Editing an antibody against a DUF7734 protein

The target is a DUF7734 domain-containing protein from Synechococcus elongatus: MTLPIHQLEQYSLRHRDWVLRVLAEDQGKAVELLVFRGFSSSLTQPTDFDPDVPVLPASATIQSVQRFRSPYNAEQPLAPPQTWADFAAALEAE

The starting antibody Fv, numbered sequentially along each chain, is: VH: EVQLVESGGGLVQPGGSLRLSCAASGFTYGSYDTHWVRKAPGKGLEWVARIEDDNSDTRYADSVKGRFTISADTSKNTAYLQMNSLRAEDTAVYYCSRLWAEGSKLKGYWGQGTLVTVSS VL: DIQMTQSPSSLSASVGDRVTITCRASQDIIIFLAWYQEKPGKAPKLLIYSMFGLLSGVPSRFSGSRSGTDFTLTISSLQPEDFATYYCQQVFSDPYTFGQGTKVEIK

Predicted complex (target, then binder):
């Protein structure tokens, strides 16, 4: 029902001083996003201007999630990258 | 339909005080960041202050620190900018704006502004 | 504080022209830059937040790009309603400073 990316966006609202770096794959193509303050922004490609087109479609597979403190600094993560499975389990425990 | 309405602007002498209000209506989602931005005559936009409405975290531009205070009353859906020790260089149109996330995408809206004139 | 340097300060262009406006940050801000459009007597309008996210209702002729700390707003085919002043703002860390603006005028 709820897409993984929407779960991550809700998590970022609960932790406003965090930025989540998300690595995903959509139909064989790598996608990299930053998720923070409830929204997602691509690091590598334009976001579609149509509000009905999701930033990360349901067909995409999240490979890893990594936490950073805001403002984002790629060299200062709060934790190592986690697989989606491990990250999702941690969300459910909260 | 979302709406932000600024009020409280006017003519004031140097050293005086004004309190600006930013009343919001039609907003139905989430937590908001509220910003004050000003535009002085003949000049560009200048960021003034920000508040995170749900936790009251505040930030200020150096030009206004110690003189201006931003606050929010979530029960009234209204943010405020208390401006003390006003100077001629504070003369500007003051805008409030809100930023929020909706459907994975950022939304932003600006009010129409309220004029503050600081003059003898 | 992060300084935002916009260029040019003004430009003249004709309807249909491709227009580019550049904003340089004084330090790395990653993708955290916003673009605004301001018309006389009206509130500023947010066009782009972060590197590439067009806001709803913004025409697709607007686009953003980045090379290091240099950010570019492009209007692929200038329309009569695009004559305005454009500002960049870094949204990386407070104070969230603006560039000085670029006025786009009809030639």
């Amino acid at each position: 029902m709820t897409l993984p990316i929407h779960q991550l966006e809700q998590y970022s609202l609960r932790h406003r001083d965090w930025v989540l770096r998300v690595l995903a794959e959509d139909q064989g193509k790598a996608v990299e996003l930053l998720v923070f303050r409830g929204f997602s922004s691509s690091l590598t490609q334009p976001t579609d201007f149509d509000p009905d087109v999701p930033v990360l479609p349901a067909s995409a597979t999240i490979q890893s999630v990594q936490r950073f403190r805001s403002p984002y600094n790629a060299e200062q993560p709060l934790a190592p990258p986690q697989t989606w499975a491990d990250f999702a389990a941690a969300l459910e425990a909260e | 339909e979302v709406q932000l309405v600024e009020s409280g602007g006017g003519l004031v002498q140097p050293g005086g005080s004004l309190r600006l209000s930013c009343a919001a209506s039609g907003f139905t989602y989430g937590s908001y960041d509220t910003h004050w931005v000003r535009k002085a005559p003949g000049k560009g936009l200048e960021w003034v202050a920000r508040i995170e409405d749900d936790n009251s975290d505040t930030r200020y531009a150096d030009s206004v620190k110690g003189r201006f205070t931003i606050s929010a009353d979530t029960s009234k859906n209204t943010a405020y900018l208390q401006m003390n020790s006003l100077r001629a260089e504070d003369t500007a149109v003051y805008y409030c704006s809100r930023l929020w996330a909706e459907g994975s995408k950022l939304k932003g809206y600006w009010g129409q502004g309220t004029l503050v004139t600081v003059s003898s | 504080d992060i300084q935002m340097t916009q260029s040019p300060s003004s430009l003249s262009a004709s309807v249909g022209d491709r227009v580019t406006i550049t904003c340089r940050a004084s330090q790395d801000i990653i993708i955290f830059l916003a673009w605004y459009q301001e018309k006389p007597g009206k509130a500023p309008k947010l066009l782009i937040y972060s590197m590439f996210g067009l806001l709803s209702g913004v025409p697709s002729r607007f686009s953003g790009s980045r090379s290091g700390t240099d950010f570019t707003l492009t209007i692929s085919s200038l329309q009569p309603e695009d004559f305005a002043t454009y500002y960049c703002q870094q949204v990386f860390s407070d104070p969230y400073t603006f560039g000085q603006g670029t006025k786009v005028e009809i030639k």

All structures and binding effects here are predictions, not measurements, and may be mistaken.

1. What do heavy-chain K105->H and light-chain L54->M and F92->E do to the starting antibody, the first template for editing? They are predicted to be neutral, so the template stays. Heavy-chain H105 and light-chain E92 gain hydrogen bonds to the backbone of target D48 and Y72, respectively. Perhaps offsetting this, light-chain M54 loosens from target F49, and heavy-chain D33 and E52 lose their salt bridges to target R37.

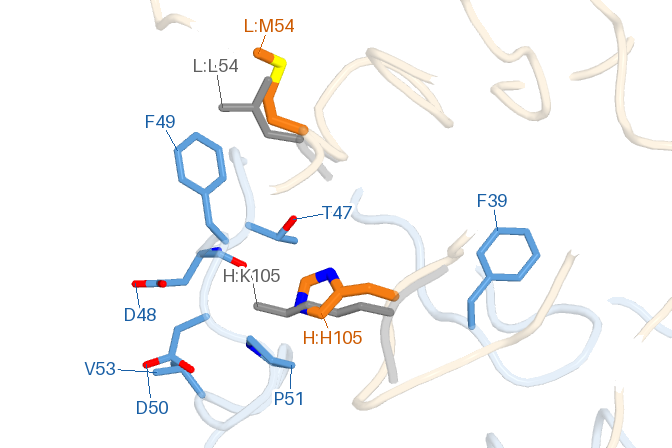
Heavy-chain K105->H and light-chain L54->M near target D48, F49 and P51, with old side chains gray, new ones orange and target residues blue. Dashes in these pictures mark polar contacts in a single prediction; the discussion ignores those that don't recur across predictions.

2. How do light-chain F52->H and F92->L fare? They are predicted to boost binding greatly, and this design becomes the template. In CDR-L2, F52 only grazes target T47, whereas H52 rests against target F39 and hydrogen-bonds to the S40 backbone. In CDR-L3, L92 keeps target P71 but gives up Y72. Histidine's polar ring plausibly suits the exposed backbone, though neither edit is tested alone.

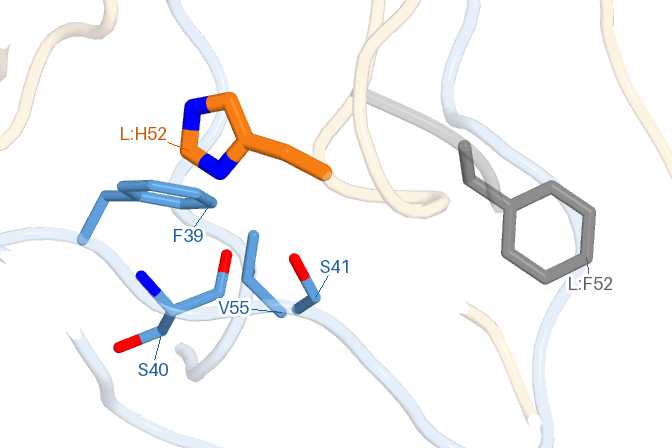
Light-chain F52->H near target F39 and S40, with the old binder laid onto the new pose.

3. What happens with light-chain Y49->N and G53->Y? The antibody is far less likely to bind, by the model, and the edits are dropped. In the template, framework Y49 lies against target F39, and G53 skims target T47 and D48. The edited antibody has no reliable placement, so lost aromatic packing and crowding by the new tyrosine are only possible causes.

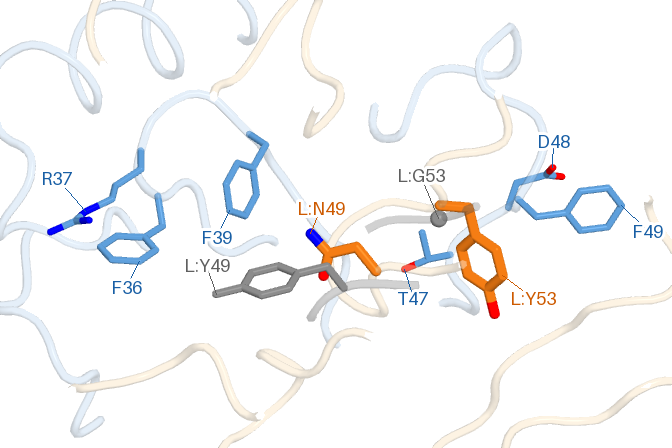
Light-chain Y49->N and G53->Y near target F39, T47 and D48.

4. What about light-chain I31->N and F32->Y, in CDR-L1? They are predicted to be strongly deleterious and are not kept. I31 nestles among target L34, S41 and L43; N31 trades that packing for hydrogen bonds to target S41 and the S42 backbone. Y32 keeps target L34 and F36 and bonds to the L34 backbone, but loses Y72. The new bonds apparently cannot replace the hydrophobic contacts.

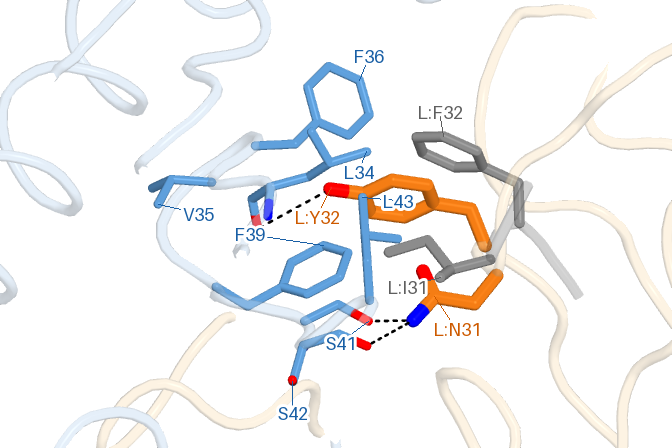
Light-chain I31->N and F32->Y near target L34, F36, S41 and L43.

5. How does heavy-chain S31->D do alongside light-chain L54->I and L92->M? The combination is predicted to diminish binding, leaving the template unchanged. Heavy-chain D31 meets target R16 through a backbone hydrogen bond in place of packing, with no salt bridge. Light-chain I54 moves from target F49 to P51, while M92 and its neighbor S93 ease away from target P71. Looser packing may be the cost.

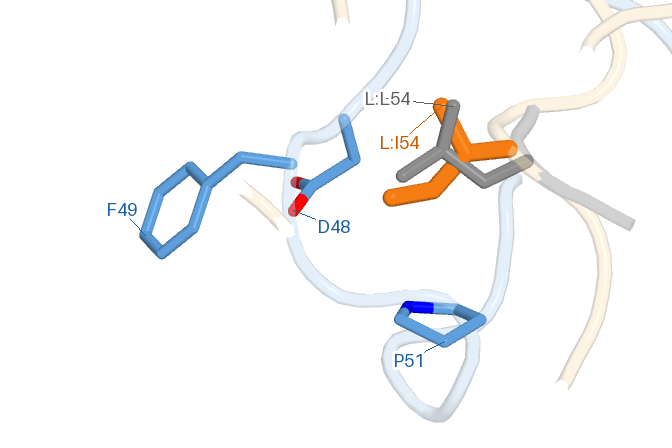
Light-chain L54->I near target F49 and P51.

6. What does light-chain S93->D do alone? It is predicted to be neutral, and the template keeps serine. Both residues sit against target P71, which suggests that this CDR-L3 contact tolerates a negative charge without profiting from it.

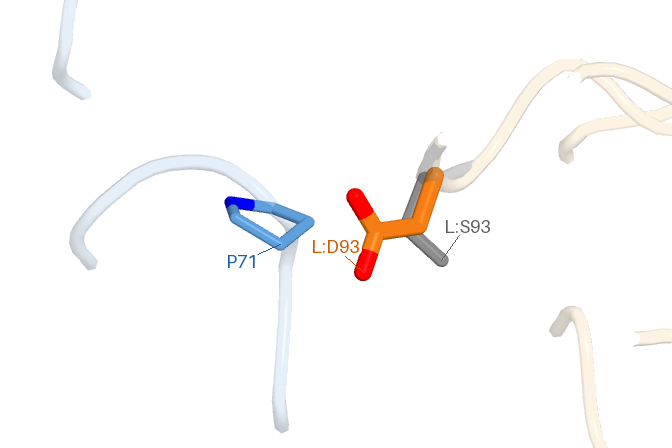
Light-chain S93->D beside target P71.

7. What follows from heavy-chain D53->E with light-chain I31->H? The pair is predicted to diminish binding sharply and is discarded. Heavy-chain position 53 loses a marginal contact with target R16. Light-chain H31 retains isoleucine's partners and adds a hydrogen bond to target S41, but light-chain F32 loses target F36, and S50 loses its bond to target S41. The ring may unsettle its neighbors.

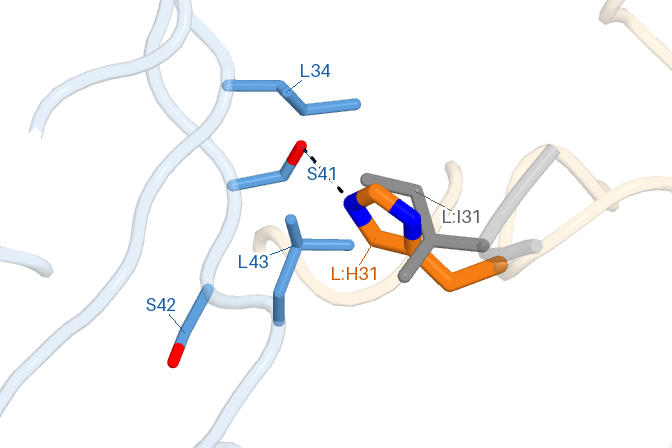
Light-chain I31->H near target L34, S41 and L43.

8. How does heavy-chain A101->N, in CDR-H3, fare? By the model, this design is less likely to bind, so alanine stays. A101 fits against target G38 and F39. N101 keeps G38 and bonds to its backbone but loses F39, and heavy-chain D33 loses a salt bridge to target R16. A small nonpolar side chain seems to suit this spot better.

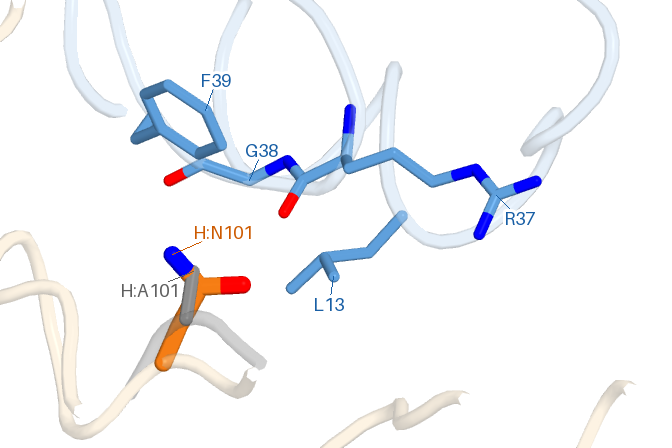
Heavy-chain A101->N near target G38 and F39.

9. What comes of light-chain M51->A, G53->N and L92->N? They are predicted to be beneficial and together form the new template. A51 gives up methionine's packing on target P46 and T47, and N92 only brushes target P71. However, N53 hydrogen-bonds to target S41 and T47, which glycine had only approached at T47. The antibody shifts: light-chain H52 leaves target F39, while heavy-chain S104 bonds to the backbone of target S40, and K105 to that of D48 and D50. This polar network may explain the gain, though no single edit can be credited.

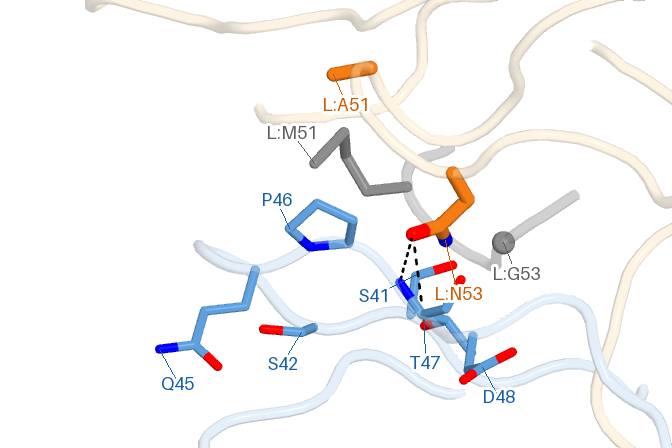
Light-chain M51->A and G53->N near target S41, P46 and T47.

10. What is the effect of heavy-chain S104->R with light-chain N53->R and L55->I? It is predicted to be severely deleterious, and the template stands. Heavy-chain R104 reaches target H6 but abandons serine's contacts with E9, S40 and V55. Light-chain R53 exchanges target S41 and T47 for the S40 backbone, while I55 remains peripheral. Heavy-chain K105 also loses its backbone partners. The arginines are probably too long for this network.

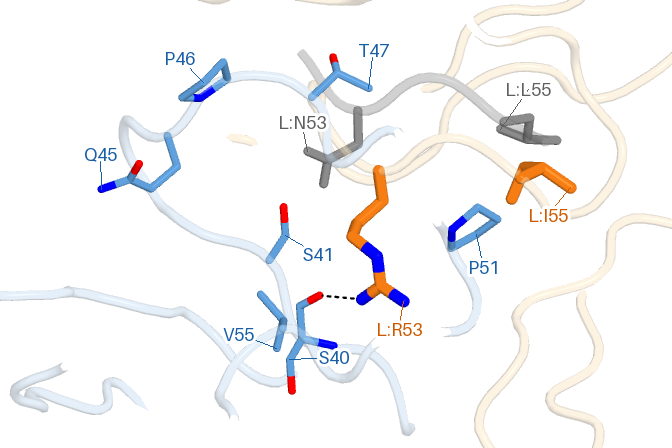
Light-chain N53->R and L55->I near target S40, S41, T47 and P51.

11. How about heavy-chain L99->G with light-chain I30->V and N53->T? These are predicted to diminish binding and are set aside. Heavy-chain position 99 has no lasting target contact either way, and light-chain V30 still meets target Y72. Light-chain T53 holds target T47 but loses S41, while I31 slips off target L34 and F32 off Y72. Either the thinner bonding or the looser CDR-L1 could be responsible.

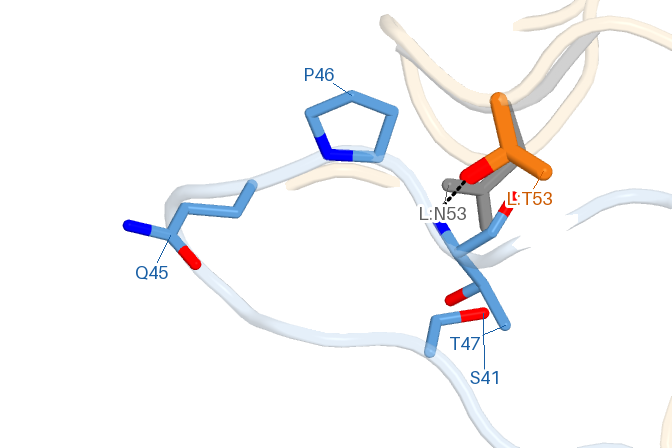
Light-chain N53->T near target S41 and T47.

12. What does light-chain N92->F do by itself? It is predicted to boost binding and enters the template. Asparagine only skirts target S70, P71 and Y72, whereas phenylalanine, the starting residue, packs against P71 and Y72. Their rings likely offer a good surface for an aromatic side chain.

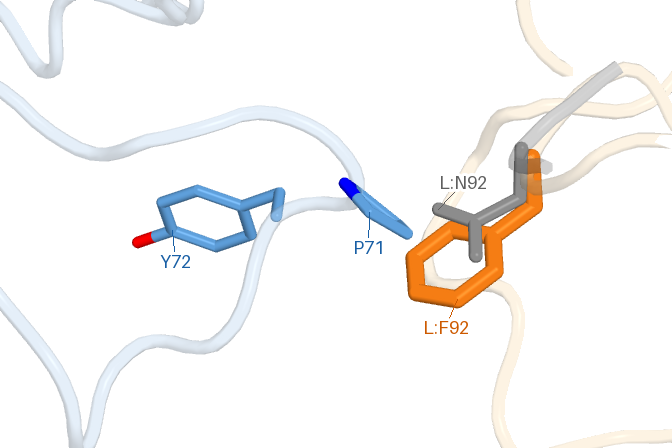
Light-chain N92->F beside target P71 and Y72.

13. And light-chain I31->Y? The model makes this antibody much less likely to bind, so isoleucine remains. The contacts of I31 with target L34, S41 and L43 give way to an uncertain placement. Taken with the asparagine and histidine designs, this isolated edit suggests that the site prefers a compact aliphatic residue.

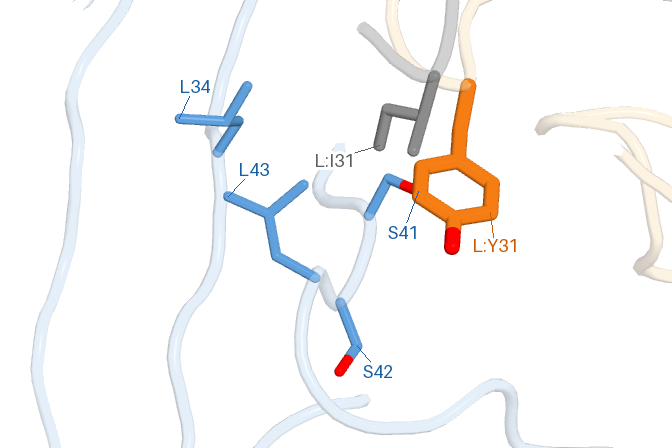
Light-chain I31->Y near target L34, S41 and L43.

14. How does light-chain F92->A compare? It is predicted to be deleterious, and phenylalanine stays. Alanine loses target Y72 and scarcely reaches P71, so a nonpolar residue here apparently also needs enough size to cover them.

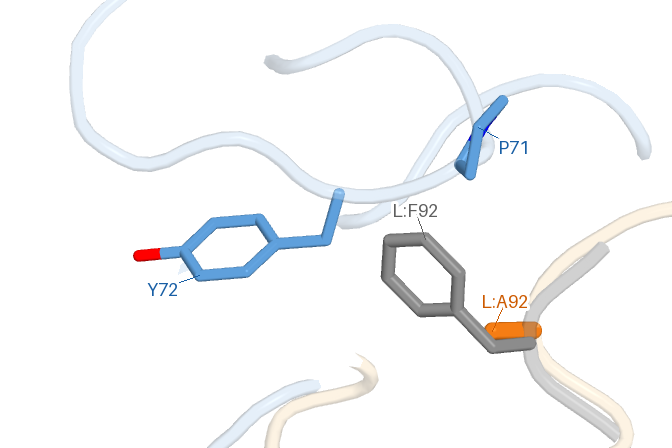
Light-chain F92->A beside target P71 and Y72.

15. What do light-chain H52->Q and S56->M change? They are predicted to leave binding about the same and are not adopted. Like histidine, Q52 lies against target Q45 and P46 and bonds to the Q45 backbone, but it misses S42. M56 adds target P51 to the existing F49 contact, while heavy-chain S104 loses target V55. These exchanges may cancel out.

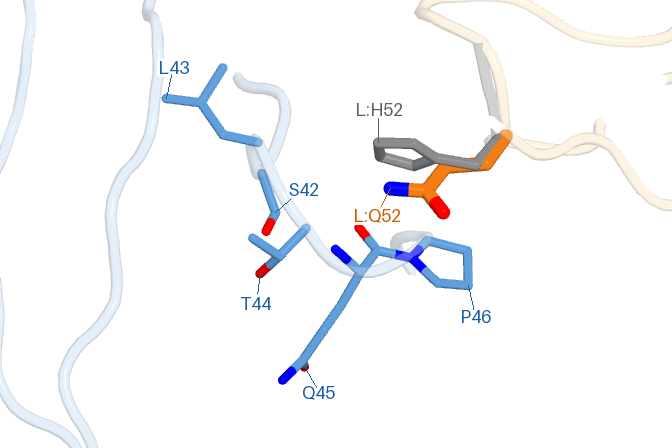
Light-chain H52->Q near target S42, Q45 and P46.

The best overall is design 12, which differs from the start by light-chain M51->A, F52->H and G53->N and is far more likely to bind, by the model: VH: EVQLVESGGGLVQPGGSLRLSCAASGFTYGSYDTHWVRKAPGKGLEWVARIEDDNSDTRYADSVKGRFTISADTSKNTAYLQMNSLRAEDTAVYYCSRLWAEGSKLKGYWGQGTLVTVSS VL: DIQMTQSPSSLSASVGDRVTITCRASQDIIIFLAWYQEKPGKAPKLLIYSAHNLLSGVPSRFSGSRSGTDFTLTISSLQPEDFATYYCQQVFSDPYTFGQGTKVEIK

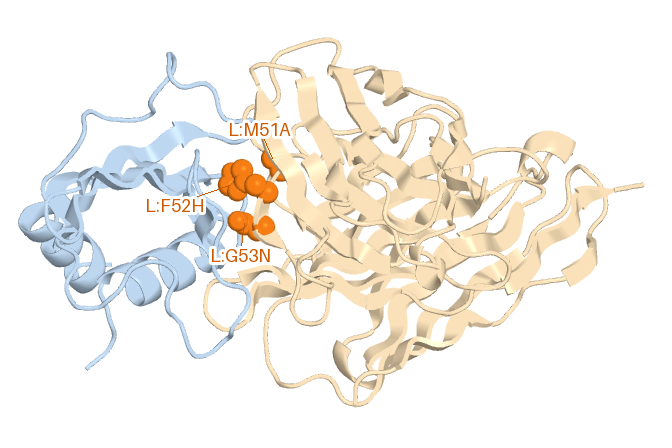
The final complex, with the target pale blue, the binder pale orange and side chains that differ from the start as orange spheres.

What does this target want from a binder? The predictions favor hydrophobic packing from the light chain: isoleucine at 31 against target L34 and L43, phenylalanine at 32 against L34, F36 and Y72, and phenylalanine at 92 over P71 and Y72. Target F39 is covered by light-chain Y49 and heavy-chain A101 and L106.

Along target S40 to D50, they favor hydrogen-bonding side chains: light-chain S50, H52 (or perhaps glutamine) and N53, with heavy-chain S104 and K105. Acidic heavy-chain D33, E52 and D54 complement target R16 and R37, although no design edits them directly.

The clearest things to avoid are tyrosine at light-chain 31, asparagine or alanine at light-chain 92, and asparagine at heavy-chain 101. Combined edits also caution against polar residues at light-chain 31 and bulky ones at light-chain 53 or heavy-chain 104. In these predictions, an extra hydrogen bond seldom repays the packing it displaces.